The target was the DUF177 domain-containing protein from unclassified Candidatus Arthromitus.

Target sequence: MQINLREYKKNKVLKRDEEFSIPLQDLNVYDGEDFKFVDDIRVKANVLISDDLIQFKFDIHTKFSFNCSRCLIEFIKDFDLKCDDEMLLNNLDEDIILDSDQNLDFKGYIKNCVVVSIPQKKLCKDGCLGLCQKCGVDLNNNKCSCEKEEFSNAFYKLKEIFADFKEVE

Starting minibinder: SRERRIMRLIRKAFRSWQKDPEYVAQVLSIILGEEVSPSISSVLEFLQSMMLEELELLAKIEAFKERYGLTIEELRRMVQ

The predicted pose of the binder on its target:
Amino acid sequence: MQINLREYKKNKVLKRDEEFSIPLQDLNVYDGEDFKFVDDIRVKANVLISDDLIQFKFDIHTKFSFNCSRCLIEFIKDFDLKCDDEMLLNNLDEDIILDSDQNLDFKGYIKNCVVVSIPQKKLCKDGCLGLCQKCGVDLNNNKCSCEKEEFSNAFYKLKEIFADFKEVE
Amino acid sequence: SRERRIMRLIRKAFRSWQKDPEYVAQVLSIILGEEVSPSISSVLEFLQSMMLEELELLAKIEAFKERYGLTIEELRRMVQ
């Protein structure tokens, strides 16, 4: 979506209610991150410019793939965010781009709003119990079997065979 | 720590297993001495019940397979 300031200067007011998307292919994906976008960012935008003040509301929807911070499973989560702000046209946020044709571009601002809103801890559910520190079992779905007295015969054989195989290489 | 490294390796492998769980289901069946259905839901259920020692062994087998190859037949022969 682009908002043209020549239209505002001509009419002294500009109001836009629009829907648009930021395509998934334009979103950065980094190796080693515990999240990634798995859908476009979809936006319902309400923009009003009046008295050299821009006011906007974005209703933002996307999907993430997260790894749970406690039990480590990968899960897909719908993400909804309402982001609103106001600022003077001569003091725009640096992520709002004004091009040579007087069009405003909010895509960078919206992406930053979304990324900043991602919680540091991503839990597959409220009250996730995580993994047992001793055995690694997912406590949400199982009781800990740390009192297990013996493993299978195959386990002991394979443990011996792979004893010297380490992360080296 | 050892636990964090093992869990990171399992998490990375799990992404691959989601696409095709058949091989890992057979590896789990061998390690645990139990029948494991070749579905991601069954694999996840067993992963959630495994001890850290069993998860470490699974991570080593998966890493070995990725570097050098390892067939299920070869793995079964190791435990005979």
């Amino acid at each position: 979506m682009q908002i043209n300031l020549r239209e505002y200067k001509k009419n002294k007011v500009l109001k836009r209610d629009e829907e648009f998307s930021i395509p998934l292919q334009d979103l950065n994906v980094y190796d080693g991150e515990d999240f990634k976008f798995v859908d476009d960012i979809r936006v319902k935008a309400n923009v009003l410019i009046s008295d050299d003040l821009i006011q906007f509301k974005f209703d933002i929807h996307t999907k993430f793939s997260f790894n749970c911070s406690r039990c480590l499973i990968e899960f897909i989560k719908d993400f909804d965010l309402k982001c609103d702000d106001e600022m003077l046209l001569n003091n725009l946020d640096e992520d709002i781009i004004l091009d040579s044709d007087q069009n405003l571009d909010f895509k960078g601002y919206i992406k930053n709003c979304v990324v900043v809103s991602i919680p540091q801890k991503k839990l597959c559910k409220d009250g996730c119990l995580g993994l047992c520190q001793k055995c690694g079992v997912d406590l949400n779905n199982n009781k800990c079997s740390c009192e297990k007295e013996e493993f299978s015969n195959a386990f002991y054989k394979l443990k011996e065979i792979f004893a010297d195989f380490k992360e080296v290489e | 720590s050892r636990e964090r490294r093992i869990m990171r390796l399992i998490r990375k492998a799990f992404r691959s297993w989601q696409k095709d769980p058949e091989y890992v289901a057979q590896v789990l069946s061998i390690i645990l001495g139990e029948e494991v259905s070749p579905s991601i839901s069954s694999v996840l259920e067993f992963l959630q019940s495994m001890m850290l020692e069993e998860l470490e062994l699974l991570a080593k087998i998966e890493a070995f397979k990725e570097r050098y190859g390892l067939t299920i037949e070869e793995l079964r022969r190791m435990v005979q």

All structures were computed, and every statement about binding was inferred from them rather than measured.

The first mutant carried Ile40Leu in binder helix 3, where isoleucine had no lasting contact with the target. Predicted affinity increased, and this became the baseline for comparison. The binder shifted, settling Leu40 against target Tyr30, Phe35 and Val115, while binder Arg4 and Arg8 reached target Asp85. Leucine branches farther from the backbone than isoleucine, which may have suited this hydrophobic patch.

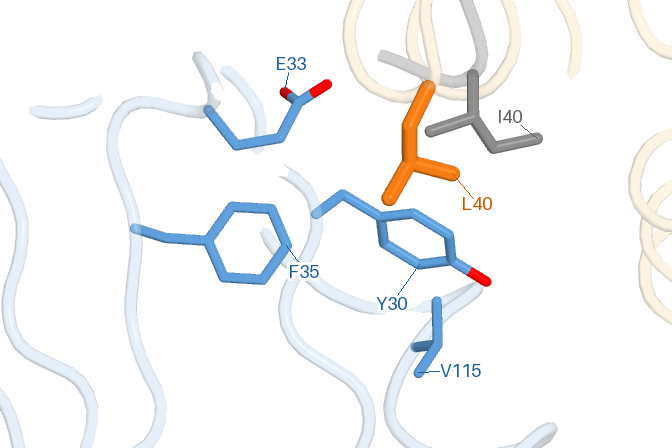
Ile40Leu with the old binder laid onto the new pose, showing the old side chain in gray, the new in orange, and target Tyr30, Glu33, Phe35 and Val115 in blue. Dashes in these pictures mark polar contacts in a single prediction; the discussion ignores those that don't recur across predictions.

Ala59Gln changed a helix 4 residue that only grazed target Glu167. The mutant was predicted to bind far worse and was dropped. It could not be placed reliably on the target, so contacts offered no explanation, although there may have been too little room for glutamine.

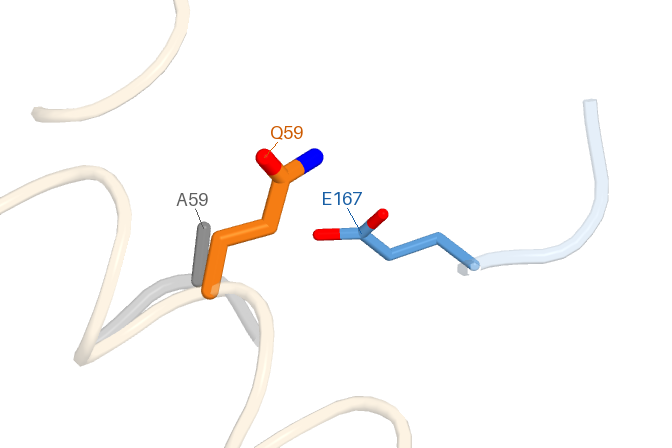
Ala59Gln beside target Glu167.

Arg4His and Lys60Trp came together. In helix 1, Arg4 had formed salt bridges with target Asp84 and Glu86; in helix 4, Lys60 had hydrogen-bonded to the target backbone at Phe162 and Ala163. The pair was predicted to be severely damaging and was not kept. No dependable binding arrangement emerged. Losing long, positive side chains near acidic groups and backbone carbonyls was a plausible cause, but neither mutation could be singled out.

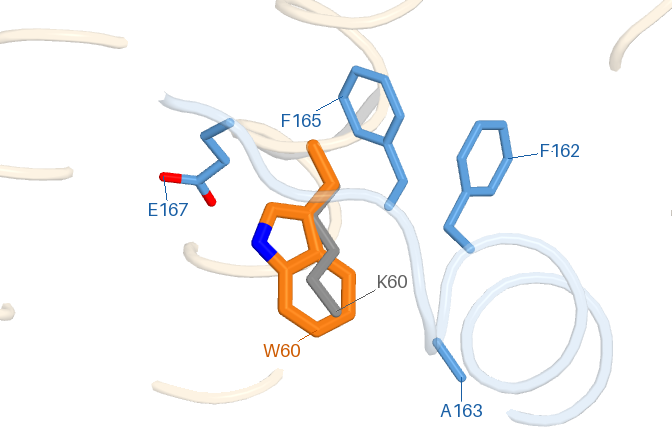
Lys60Trp, with the mutant laid onto the earlier pose, near target Phe162, Ala163, Phe165 and Glu167.

The next mutant combined Phe14Tyr with Glu34Gln. Phe14, in helix 1, had rested on target Asn112, Val115 and Val116, whereas the binder's loop residue Glu34 had no regular partner. Predicted affinity increased greatly, and both mutations entered the baseline. Tyr14 preserved the packing and added a hydrogen bond to target Tyr30, while Gln34 remained unengaged. Elsewhere, binder Ser41 gained a hydrogen bond to target Glu33, and binder Lys19 lost its salt bridge to target Glu94. The new hydroxyl seemed the likelier cause, though this pair alone could not establish it.

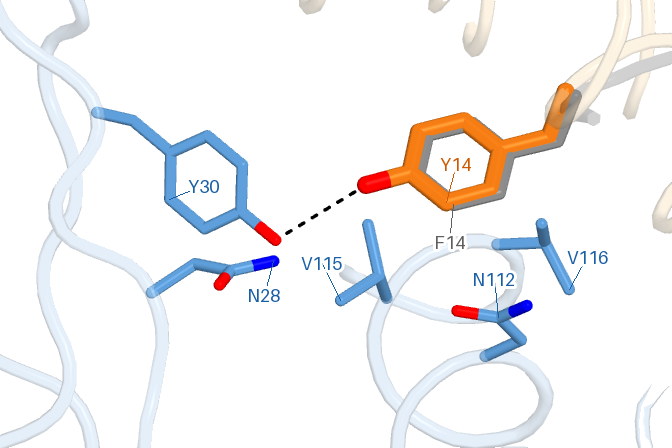
Phe14Tyr among target Asn28, Tyr30, Asn112, Val115 and Val116.

Phe46Lys replaced a helix 3 ring that did not consistently touch the target. The result was a better predicted binder and became the baseline. Lys46 made no steady contact either, leaving the gain unexplained by the interface. A charged side chain may simply have suited an exposed position better.

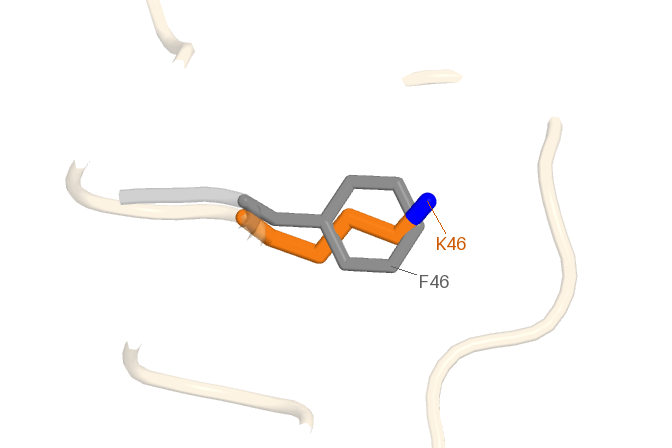
Phe46Lys, with no target residue near enough to draw.

Tyr14Phe then removed the hydroxyl that bonded to target Tyr30 from the ring lying on target Asn112, Val115 and Val116. Predicted affinity decreased sharply, so Tyr14 stayed. Phenylalanine retained the packing but could not supply the hydrogen bond. Because binder Gln34 was still present, this reversal isolated the hydroxyl and supported its role in the earlier gain.

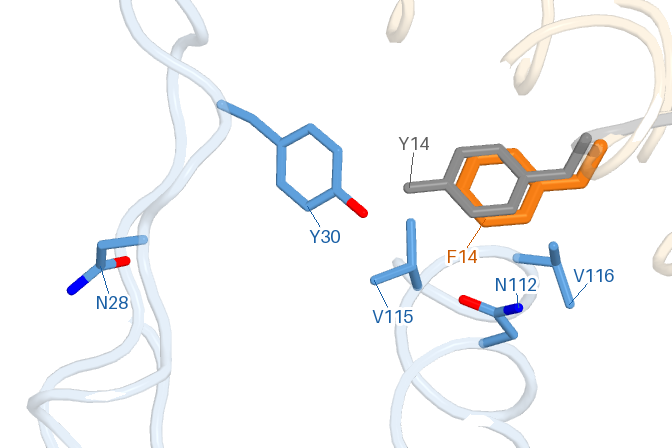
Tyr14Phe with target Asn28, Tyr30, Asn112, Val115 and Val116.

Ile31Val was paired with Leu44Ile. The backbone of Ile31, in helix 2, had hydrogen-bonded to target Ser152, and Leu44, in helix 3, had touched target Val115, Val116 and Gln120. The mutations were predicted to be tolerated, with no clear gain, and the baseline stood. Val31 kept the backbone bond, which needed no particular side chain. Ile44 reached only Val116, but binder Leu40 picked up contact with target Val115, perhaps compensating.

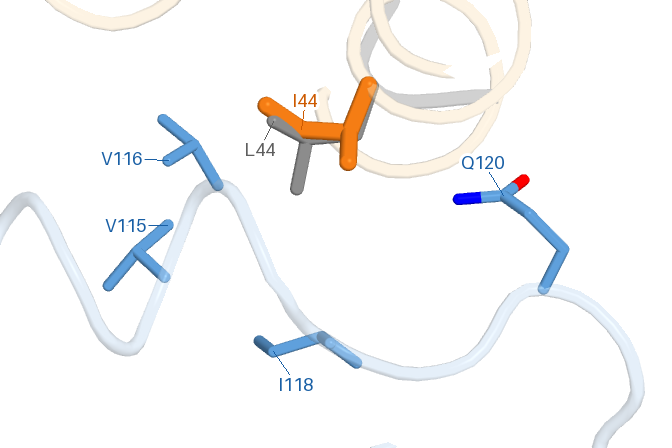
Leu44Ile near target Val115, Val116, Ile118 and Gln120.

Glu45Asp and Gln48Lys both lay in helix 3. Glu45 had leaned on target Gln120, and Gln48 had hydrogen-bonded to the target backbone at Val116 and Ile118. This mutant was a much poorer predicted binder and was set aside. Local contacts did not show why: Asp45 added hydrogen bonds to Gln120, and Lys48 kept the backbone bonds. However, binder Arg11 lost its salt bridge to target Asp95, binder Arg15 stopped packing there, and binder Leu44 left target Gln120. The local gains may have come at the expense of the wider fit.

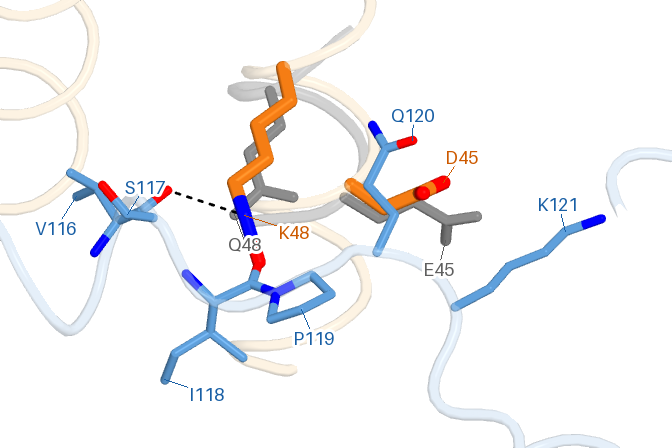
Gln48Lys and Glu45Asp along the target stretch from Val116 to Lys121.

Glu54Gln neutralized a helix 4 residue that lay against target Phe151 and Phe155 and formed a salt bridge with target Lys148. The mutation was expected to reduce affinity, and the baseline was unchanged. Gln54 still touched both rings but no longer engaged Lys148, suggesting that the charge pair had been useful.

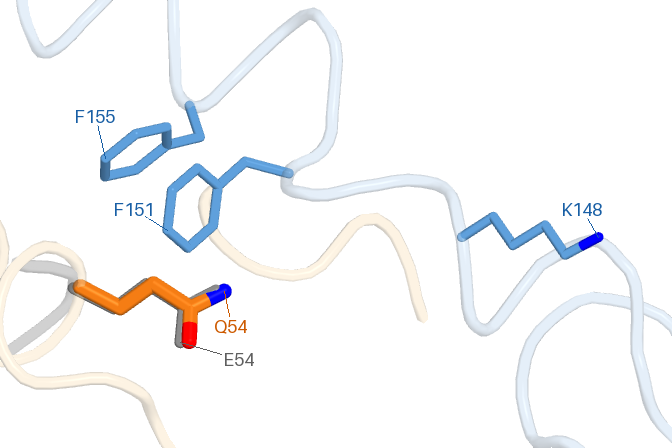
Glu54Gln beside target Lys148, Phe151 and Phe155.

Tyr14Lys came with Ala63Ser. Tyr14 had linked target Tyr30 with the patch of Asn112, Val115 and Val116, while Ala63, in helix 4, had touched target Phe165 and Glu167. Predicted affinity decreased steeply, and both were discarded. The modelled complex was too uncertain to assign contacts. Losing tyrosine's ring and hydroxyl fitted the earlier sensitivity at position 14, although a polar serine beside target Phe165 could also have contributed.

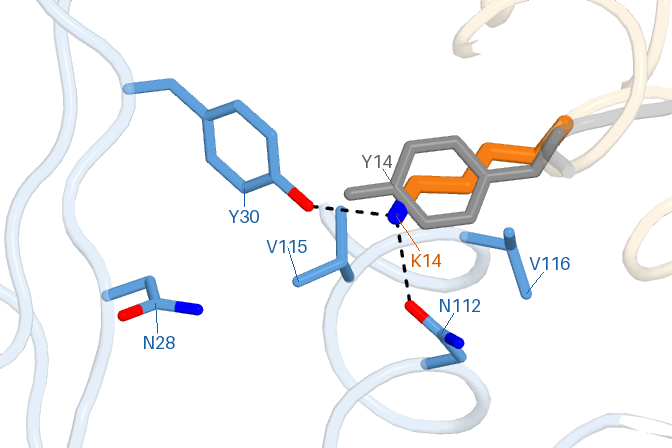
Tyr14Lys among target Asn28, Tyr30, Asn112, Val115 and Val116.

Another mutant joined Ile10Arg to Glu54Gln. Ile10, in helix 1, had touched target Val116, and Glu54 still engaged target Lys148, Phe151 and Phe155. The combination was predicted to be advantageous and became the baseline. Arg10 stayed against Val116, Gln54 again lost the salt bridge, and binder Met7 gained contact with target Cys113. Since Glu54Gln alone had been unfavorable on the same baseline, the gain pointed to Arg10. Its long stem may have preserved packing while its charged tip faced water, though the contacts gave little explanation.

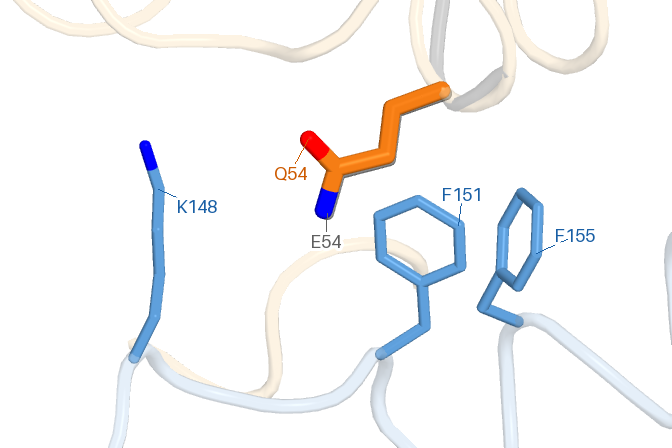
Glu54Gln in the double mutant, with target Lys148, Phe151 and Phe155.

Lys12Arg and Leu40Met followed. Lys12, in helix 1, had only brushed target Glu94 and Glu167; Leu40 had nestled against target Tyr30, Glu33 and Phe35, with its backbone bonded to Glu33. The mutant was predicted to bind much worse and was dropped. Arg12 gained a hydrogen bond to the backbone of Glu167, but Met40 lost both Tyr30 and the bond to Glu33. Binder Ser41 also lost its bonds to target Glu33, and binder Met7 left target Val116. Flexible methionine may have seated helix 3 less well, but its effect was not isolated.

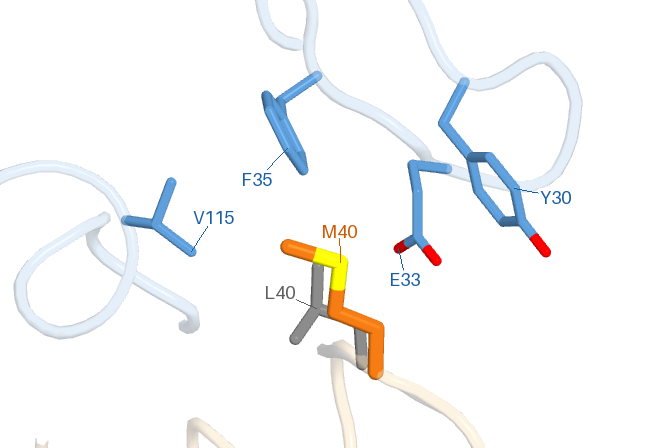
Leu40Met near target Tyr30, Glu33, Phe35 and Val115.

Val79Ala shortened a helix 5 residue that touched target Ala154 and Leu158 and bonded through its backbone to target Lys157. Predicted affinity was essentially unchanged, and the baseline kept valine. Ala79 held the same packing partners but lost the hydrogen bond, and binder Met78 no longer touched target Leu158. These contacts near the binder's end apparently mattered little.

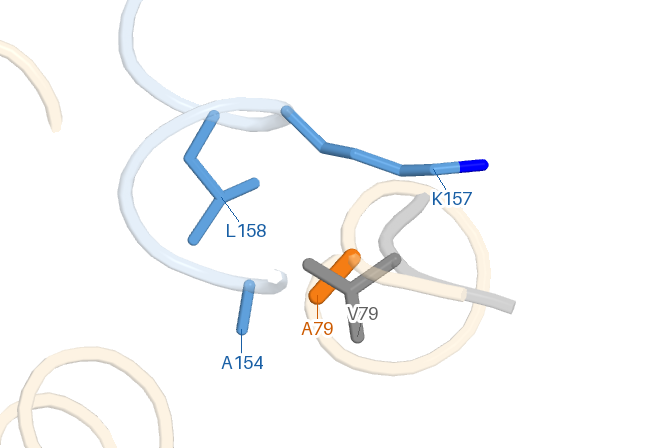
Val79Ala beside target Ala154, Lys157 and Leu158.

Arg11Tyr was tried with Tyr68Phe. From helix 1, Arg11 had formed salt bridges with target Asp93 and Asp95 while lying across target Tyr109, Asn112, Cys113 and Val116. Tyr68, in helix 4, had touched target Phe165. Together they were expected to reduce affinity greatly, and neither was retained. No trustworthy placement was found. Tyrosine could not replace arginine's charge, making position 11 the likelier cause, though Tyr68Phe was not ruled out.

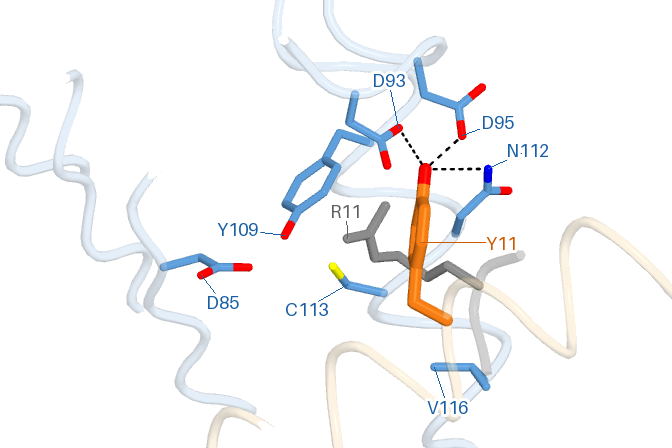
Arg11Tyr among target Asp85, Asp93, Asp95, Tyr109, Asn112, Cys113 and Val116.

Leu40Met was also combined with Gln48Glu, altering the leucine on target Tyr30, Glu33 and Phe35 and the glutamine bonded to the target backbone at Val116 and Ile118. This was a far poorer predicted binder, and the baseline stood. Met40 kept its packing partners but lost its backbone bond to Glu33, as did binder Ser41, and binder Met7 left target Cys113 and Val116. Glu48 touched target Gln120 but gave up the backbone bonds, probably because a carboxylate cannot donate hydrogen bonds to carbonyls. Either mutation could have been responsible.

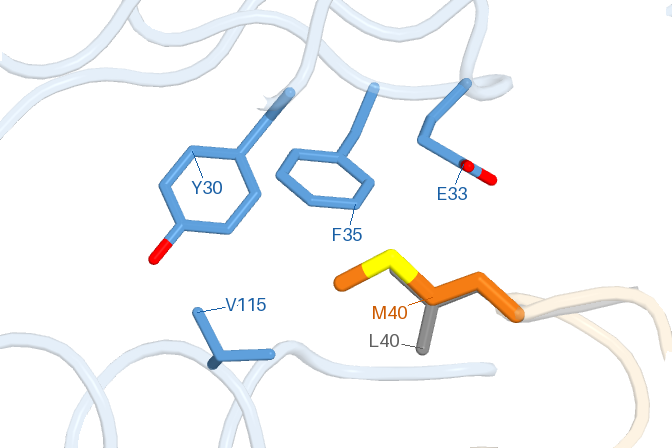
Leu40Met in the mutant carrying Gln48Glu, with target Tyr30, Glu33, Phe35 and Val115.

The best design overall carried Ile10Arg, Phe14Tyr, Glu34Gln, Ile40Leu, Phe46Lys and Glu54Gln. It was predicted to bind far better than the starting minibinder, with a confidently modelled interface.

Final sequence: SRERRIMRLRRKAYRSWQKDPEYVAQVLSIILGQEVSPSLSSVLEKLQSMMLEQLELLAKIEAFKERYGLTIEELRRMVQ

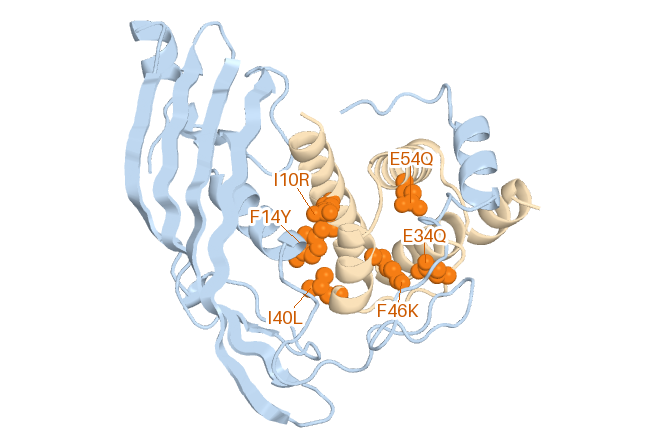
The whole final complex, with the target in pale blue, the binder in pale orange and the side chains that differ from the start as orange spheres.

For this target, the predictions favored tyrosine at binder position 14, over target Asn112, Val115 and Val116, and leucine at 40, against target Tyr30 and Phe35. Tyrosine clearly outperformed phenylalanine, although its hydrogen bond to Tyr30 was not evident in the final model. Arginine at 10 and lysine at 46 were also preferred, for less clear reasons.

In the favored arrangement, binder arginines 4, 8, 11 and 15 met the acidic target surface around Asp84, Asp85 and Asp93 to Asp95. Binder Ser41 bonded to target Glu33, and binder Gln48 and Lys60 donated hydrogen bonds to the target backbone. Hydrophobic binder residues Leu57, Ile61, Phe64 and Met78 covered target Phe155, Leu158, Phe162 and Phe165, though they were never varied.

Modest aliphatic changes at binder positions 31, 44 and 79 were predicted to be tolerated. The predictions argued against glutamine at 59, removing the hydroxyl at 14, or neutralizing Glu54 on its own. With less certainty, because the evidence came from paired mutations, they also disfavored methionine at 40, either charge at 48, and giving up the positive side chains at 4, 11 and 60.